Tuning a nanobody against an exonuclease domain-containing protein

The surface this nanobody covers on its target, an exonuclease domain-containing protein from Pierini, consists of two strands and the turn between them, a neighbouring loop and part of a helix. Nothing here has been assayed: the structures and all effects on binding are a model's predictions.

Target sequence: MVRFYAIDCESVQNDLGKSMVARVSVVNEDLETVLDEYIKPTRIVADYRTSISGIKPGYEEKAKPKDEVVRRLKSIINGYVLVGYDVENDLEALGISHSKVKDVATYQPYQISGQKQSLKKLAQQELRLSIQNGPHDSVEDAKAVMKIYNKDRF

Starting nanobody: DVQLVESGGGLVQPGGSLRLSCAASGDLSRFNMVGWYRQAPGKQRELVATILNTGTAFYADSVKGRFTISRDNAKNTVYLQMNSLRPEDTAVYYCNAVMETGKWHSLQYWGQGTLVTVSS

Predicted complex (target, then binder):
């Protein structure tokens, strides 16, 4: 049986002014959440960016070490297709690689004039689904990615 | 394009003070972070201090209490006030700026560096 997983991440700003992964969510082809974890910061959190990321101060208390979360993630997706929006960026942020990747952001039939469409626009365009109506939620976004991919498996 | 120009380096005795300046060619408010790194001979470049677009500053443990970073957006300039200097502070000091261009992407800009020598 071939299985498909969709992934999305949320970030906070670290003390170097750069994005730092703070949450990862993975759903399967049946839209069941198989991973949803906060990731302990590896540098000082300078800005939670809560209005966009949904990550609130105090998330560190329920977060797990990045190495632990990455090991669980790899165990889940090993040998299967991983779907995402700009998914190579999520993989880079997590410090991992994966060979079987499908990316709804770069799939040319979803582009307009050679330009990527935002996930919010793709969900509206392909599914007539409104997402990201408040702070982003990586579970919601991962499910949207999977719904899009399930529609036009490429 | 963004240019960063450092100034204020020089020779100073232990216990002395210097103020470094980093002038940006563009609007300083565009950067998520401006900071200072230093590199001593034979060592890797290390972080000294950062100041974020929010005004919050962070310091390496080795300089806390002695160095102060500040920014003046009206002058497009970031300062590093270095007090109680030690021979270990001898290094080339580099200004660094980070601008976010996407969720996971940023551009970095570096100055050419200014030499600080602390010796008796």

Residues are numbered sequentially along each chain, not by an antibody scheme. Every swap is in the binder, whose variable loops are CDR1, CDR2 and CDR3. The current lead is the best design so far, initially the starting nanobody.

Q: How does a variant with Asn32→Phe, Phe58→Asp and Lys103→Arg compare with the current lead?

A: Its predicted affinity falls far short, and it has no reliable bound pose. In the lead, Asn32 touches target Gly17, and Phe58 covers target Asp15, Ile44 and Ala46. Lys103 forms a salt bridge with target Glu10 and hydrogen bonds with target Cys9 and Ser19. An aspartate may suit the partly hydrophobic patch poorly, but no single swap can be blamed.

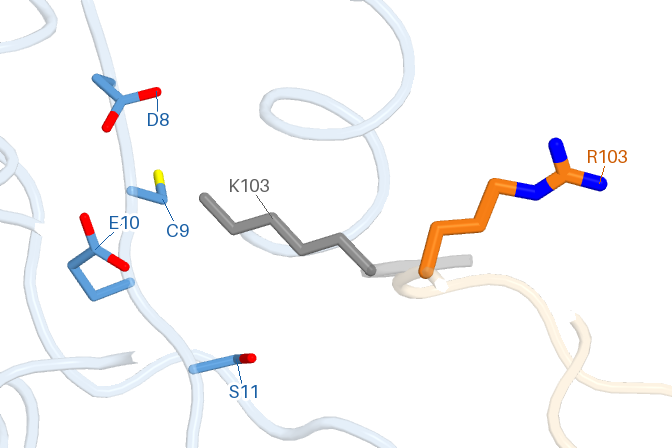
Lys103→Arg on the earlier pose, old side chain gray and new orange, with target Asp8, Cys9, Glu10 and Ser11 in blue. Here and below, any dashes link polar atoms that lie close in one sampled model; the text goes by what most predictions agree on, which may be fewer bonds.

Q: Should Ser106→Leu be considered a gain-of-binding swap?

A: No, it is predicted to lose binding. In CDR3, leucine rests against target Lys18, which serine only grazes. Some contacts form elsewhere, but Lys103 loses its salt bridge to target Glu10 and Trp104 leaves target Cys9, suggesting that the added bulk shifts the loop.

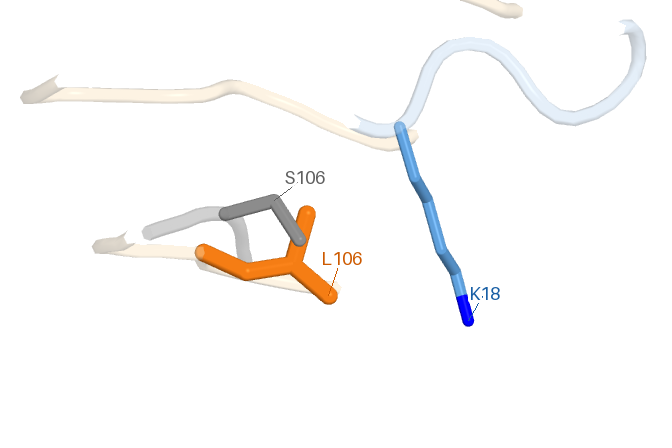
Ser106→Leu beside target Lys18.

Q: Is binding lost with Asn32→Arg, Glu100→Trp and Trp104→Tyr?

A: Yes, predicted binding declines steeply, leaving the pose uncertain. Besides Asn32's contact, this trial puts at risk Glu100's bonds to target Ser19 and Arg49, and Trp104's fit among target Cys9, Ser11, Ser19, Val21, Asn89, Asp90 and Ala93. Tyrosine may fill that site less well, though its effect is not isolated.

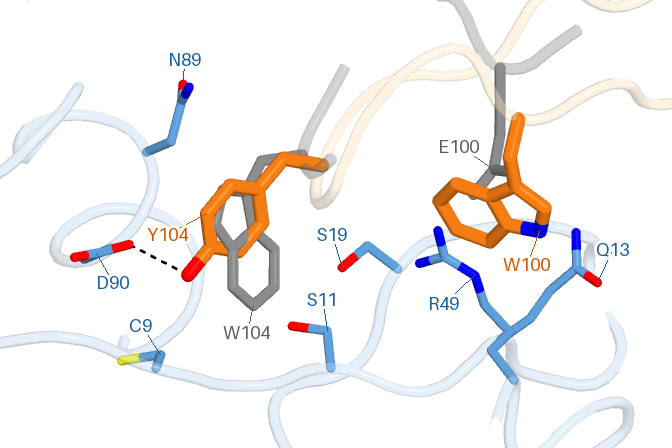
Trp104→Tyr and Glu100→Trp with target Cys9, Ser19, Arg49 and Asp90.

Q: How does Leu52→Tyr compare with the current lead?

A: It falls far short in modelled affinity. Leu52 in CDR2 lies against target Ala46, where a large ring may not fit. With no dependable pose for the variant, that remains an inference.

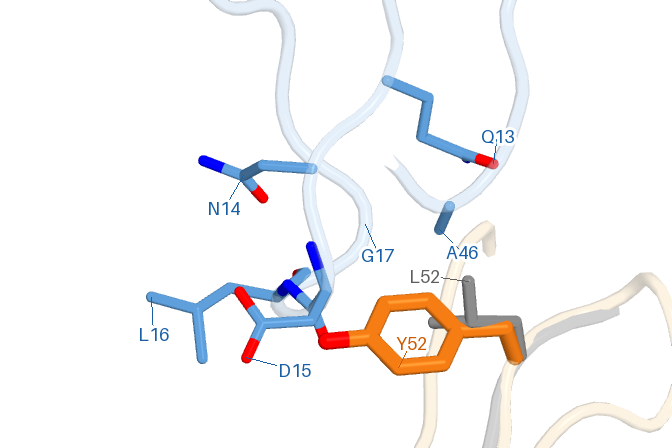
Leu52→Tyr on the earlier pose, near target Asp15 and Ala46.

Q: Do Thr50→Ile, Leu52→Ile and Ser106→Phe make a gain-of-binding variant?

A: No, a large loss is predicted, with no settled pose. Isoleucine cannot keep Thr50's hydrogen bond to the target Asp15 backbone, position 52 changes its branching beside target Ala46, and position 106 grows bulky. These effects cannot be separated here.

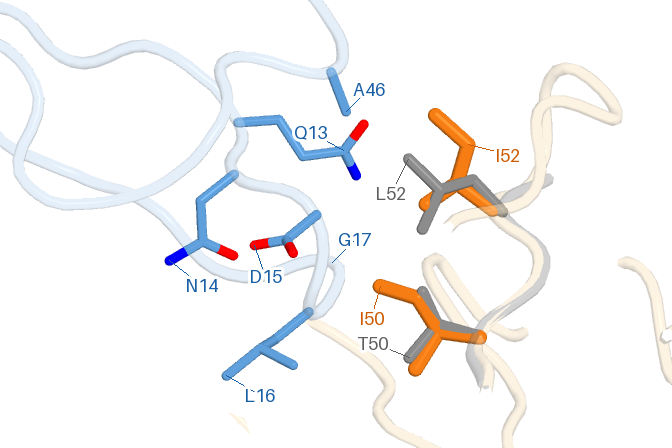
Leu52→Ile and Thr50→Ile on the earlier pose, near target Asp15 and Ala46.

Q: Is binding lost with Met33→Glu, Leu52→Tyr and Glu100→Asp?

A: Yes, computed binding drops sharply, and the variant cannot be placed reliably. Position 33 in CDR1 brings charge to target Leu16 and Gly17, while position 100 has less reach toward target Arg49. Leu52→Tyr, very costly alone, could be enough to explain the drop.

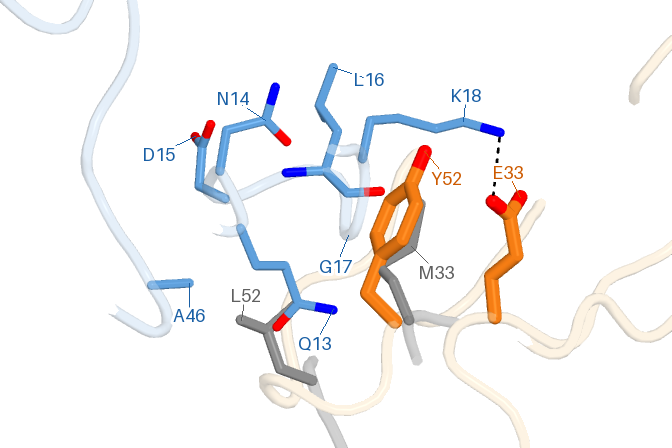
Leu52→Tyr and Met33→Glu with target Leu16, Gly17 and Ala46.

Q: How do Asn32→Ser, Met33→Phe and Val34→Ala together compare with the current lead?

A: Their predicted affinity is far lower, with no trustworthy pose. In the lead, Asn32 and Met33 meet the target's turn around Gly17, while Val34 has no steady target contact. A rigid ring at 33 or altered support for CDR1 might be responsible.

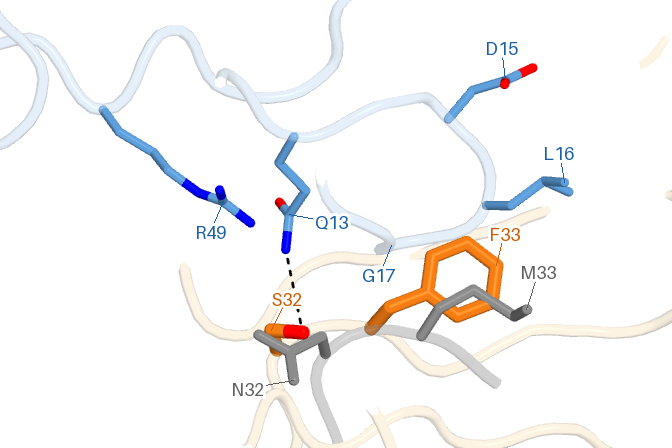
Met33→Phe and Asn32→Ser with target Gln13, Leu16 and Gly17.

Q: Should Met33→Gln, Lys103→Arg and Trp104→Leu count as a gain?

A: No, the model predicts a heavy loss and finds no firm pose. The swaps add polarity beside target Leu16, reshape the charge facing target Glu10 and remove the broad ring against target Val21 and Ala93. Any of them could contribute.

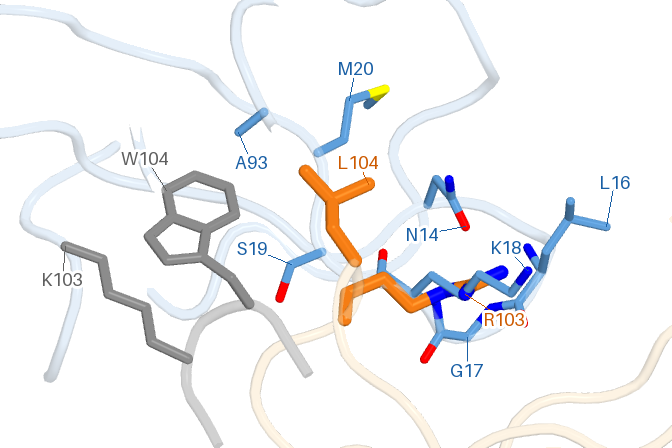
Trp104→Leu and Lys103→Arg on the earlier pose, with target Lys18, Ser19, Met20 and Ala93.

Q: Is binding lost with Thr50→Ile, Thr54→Glu and Glu100→Arg?

A: No, predicted binding is gained, and all three swaps enter the current lead. Ile50 presses against target Asp15 in place of a hydrogen bond, and position 54 has no steady contact before or after. Arg100 lies against target Arg49, replacing a salt bridge with neighbouring like charges. Elsewhere, Asn32 gains a hydrogen bond to target Asp47, Met33 trades target Leu16 for Ala46, Leu47 reaches target Asp15, and Lys103 loses its bridge to target Glu10. Arginines can stack their flat ends, which may offset repulsion, but the contacts do not single out a cause.

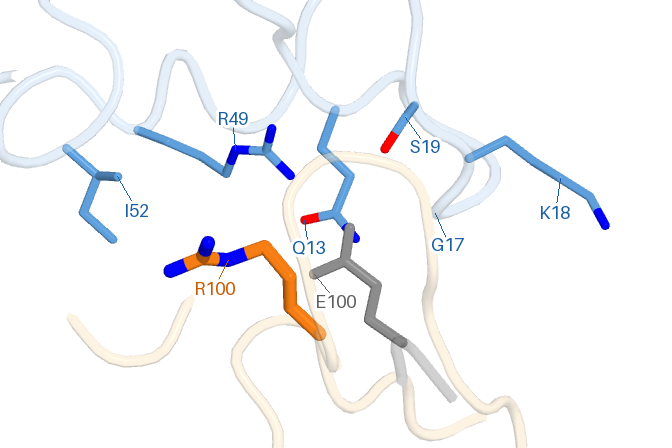
Glu100→Arg with target Gln13, Ser19 and Arg49.

Q: How does Ser106→Asp compare with the current lead?

A: It falls short in predicted affinity. Ser106 now hydrogen-bonds to the target Gly17 backbone. Aspartate instead bonds to target Gln13 and forms a salt bridge with target Arg49, while binder Met33 and Tyr37 lose contact with target Asp15 and Leu16, respectively. The new bonds apparently do not repay the poorer fit at the turn.

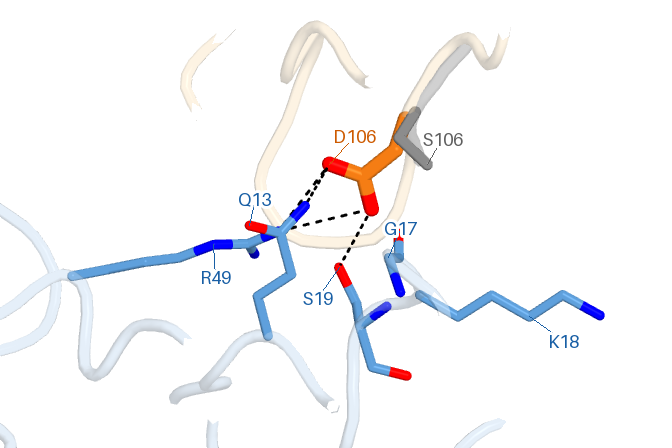
Ser106→Asp with target Gln13, Gly17 and Arg49.

Q: Should the reversal Ile50→Thr be considered a gain-of-binding swap?

A: Yes, it gains predicted binding and becomes the current lead. Threonine only brushes target Asp15, where isoleucine makes fuller contact, so the contacts do not explain the gain. The trial does suggest that the earlier improvement comes from Glu54, Arg100 or both.

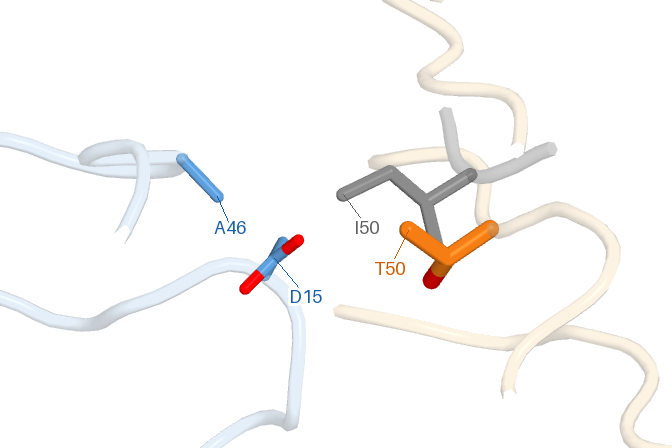
Ile50→Thr with target Asp15 and Ala46.

Q: Is binding lost with Gly102→Ser?

A: No, modelled binding is roughly preserved, and the lead keeps glycine. Its backbone hydrogen bond to target Arg49 gives way to a glancing contact, suggesting that this CDR3 bond is dispensable.

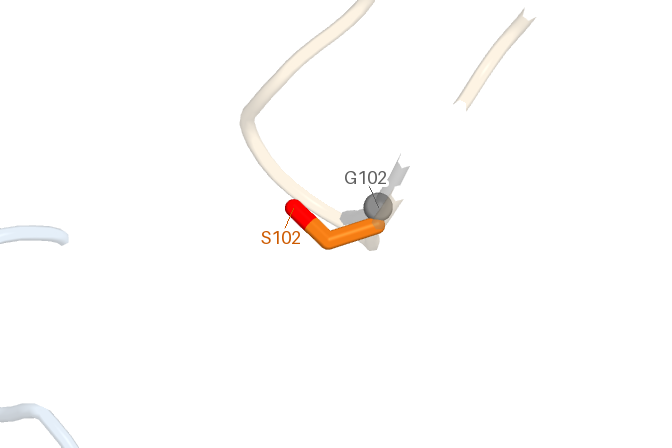
Gly102→Ser in close-up.

Q: How does a variant with Leu52→Ile, Lys103→Gly and Ser106→Phe compare with the current lead?

A: Its expected affinity falls far short, and its pose is unresolved. Glycine removes the side chain that now pairs with target Asp8, and phenylalanine lacks serine's hydroxyl for bonding to target Gly17. Leu52 only skims target Ala46. The swaps at 52 and 106 also appear together in an earlier large loss, so the missing lysine need not be the cause.

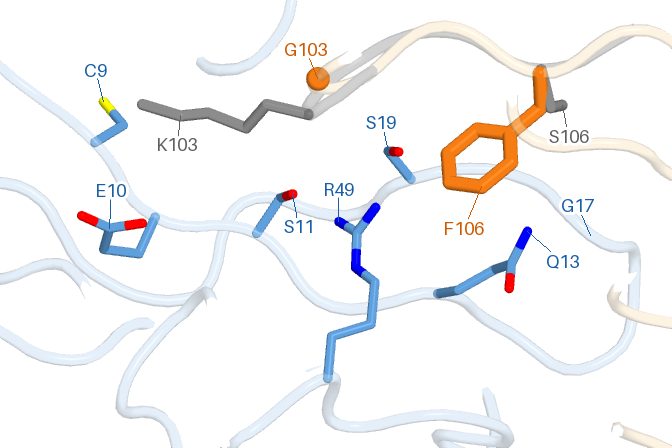
Lys103→Gly and Ser106→Phe on the earlier pose, with target Cys9, Ser11, Gly17 and Ser19.

Q: Is Phe58→Val a gain-of-binding swap?

A: No, it loses binding in the model. The CDR2 ring covers target Ile44 and Ala46, which the smaller valine hardly reaches. Contacts shift elsewhere too, with both gains and losses, but the patch seems to need a larger hydrophobic partner.

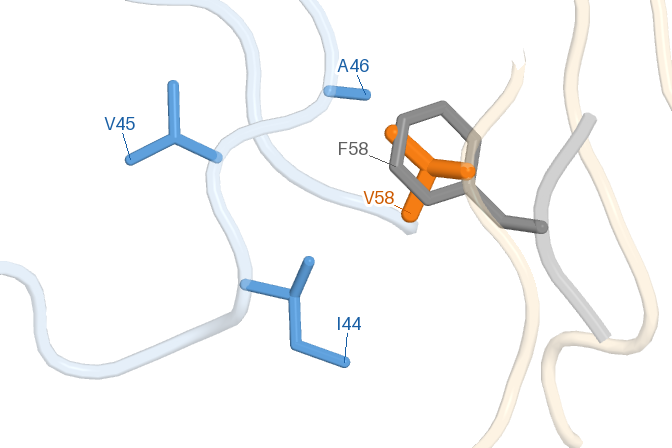
Phe58→Val with target Ile44, Val45 and Ala46.

Q: Is binding lost with Gln108→Gly?

A: Yes, predicted binding declines. Gln108 hydrogen-bonds to the target Leu16 backbone, whereas glycine makes no lasting contact. The missing bond is a likely cause, and glycine may also loosen CDR3.

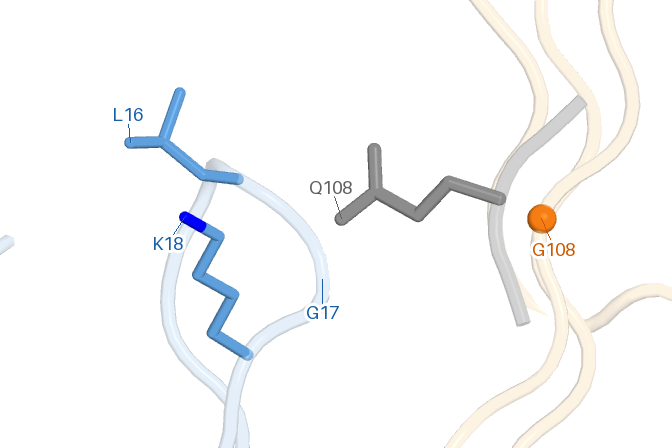
Gln108→Gly with target Leu16, Gly17 and Lys18.

Q: How do Phe58→Tyr, Trp104→Met and His105→Ser together compare with the current lead?

A: They fall far short in computed affinity, without a credible pose. Tyrosine adds a hydroxyl to the ring on target Ile44 and Ala46, and His105 has only faint contacts to lose, with target Ser19 and Asn89. Removing the broadly engaged Trp104 ring is a plausible cause, though not an isolated one.

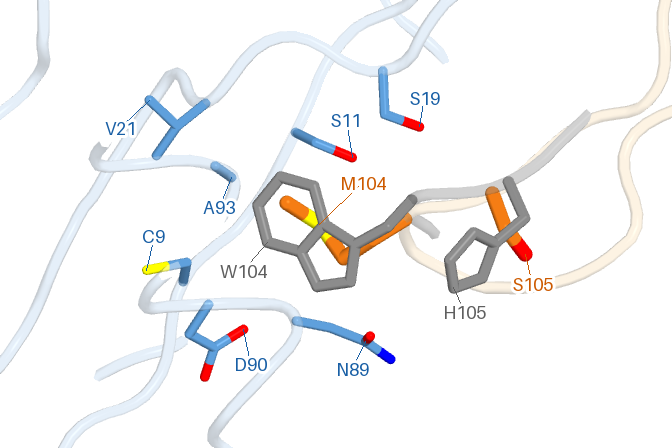
Trp104→Met and His105→Ser with target Cys9, Val21, Asn89 and Ala93.

The best design overall carries Thr54→Glu and Glu100→Arg. It is predicted to bind far better than the start, with a confidently modelled interface.

Final sequence: DVQLVESGGGLVQPGGSLRLSCAASGDLSRFNMVGWYRQAPGKQRELVATILNEGTAFYADSVKGRFTISRDNAKNTVYLQMNSLRPEDTAVYYCNAVMRTGKWHSLQYWGQGTLVTVSS

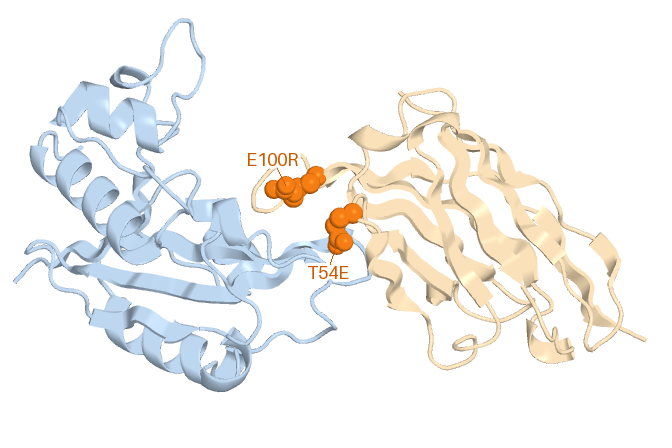
The final complex, target pale blue and binder pale orange, with side chains that differ from the start as orange spheres.

For this target, the predictions favor a CDR3 with Lys103 reaching target Asp8 and the nearby backbone, and Trp104 spanning the target's strands and helix, although both are swapped only alongside other residues. Single swaps support a small, uncharged Ser106 and a hydrogen-bonding Gln108 at the target's turn, which binder Met33, Tyr37 and Leu47 also cover. They likewise support aromatic Phe58 on target Ile44 and Ala46, and threonine over isoleucine at binder position 50. Glu54 and Arg100 are favored as a pair, despite the like charge of target Arg49, and position 102 tolerates serine. The predictions argue against tyrosine at 52, bulk or negative charge at 106, and trimming the side chains at 58 or 108.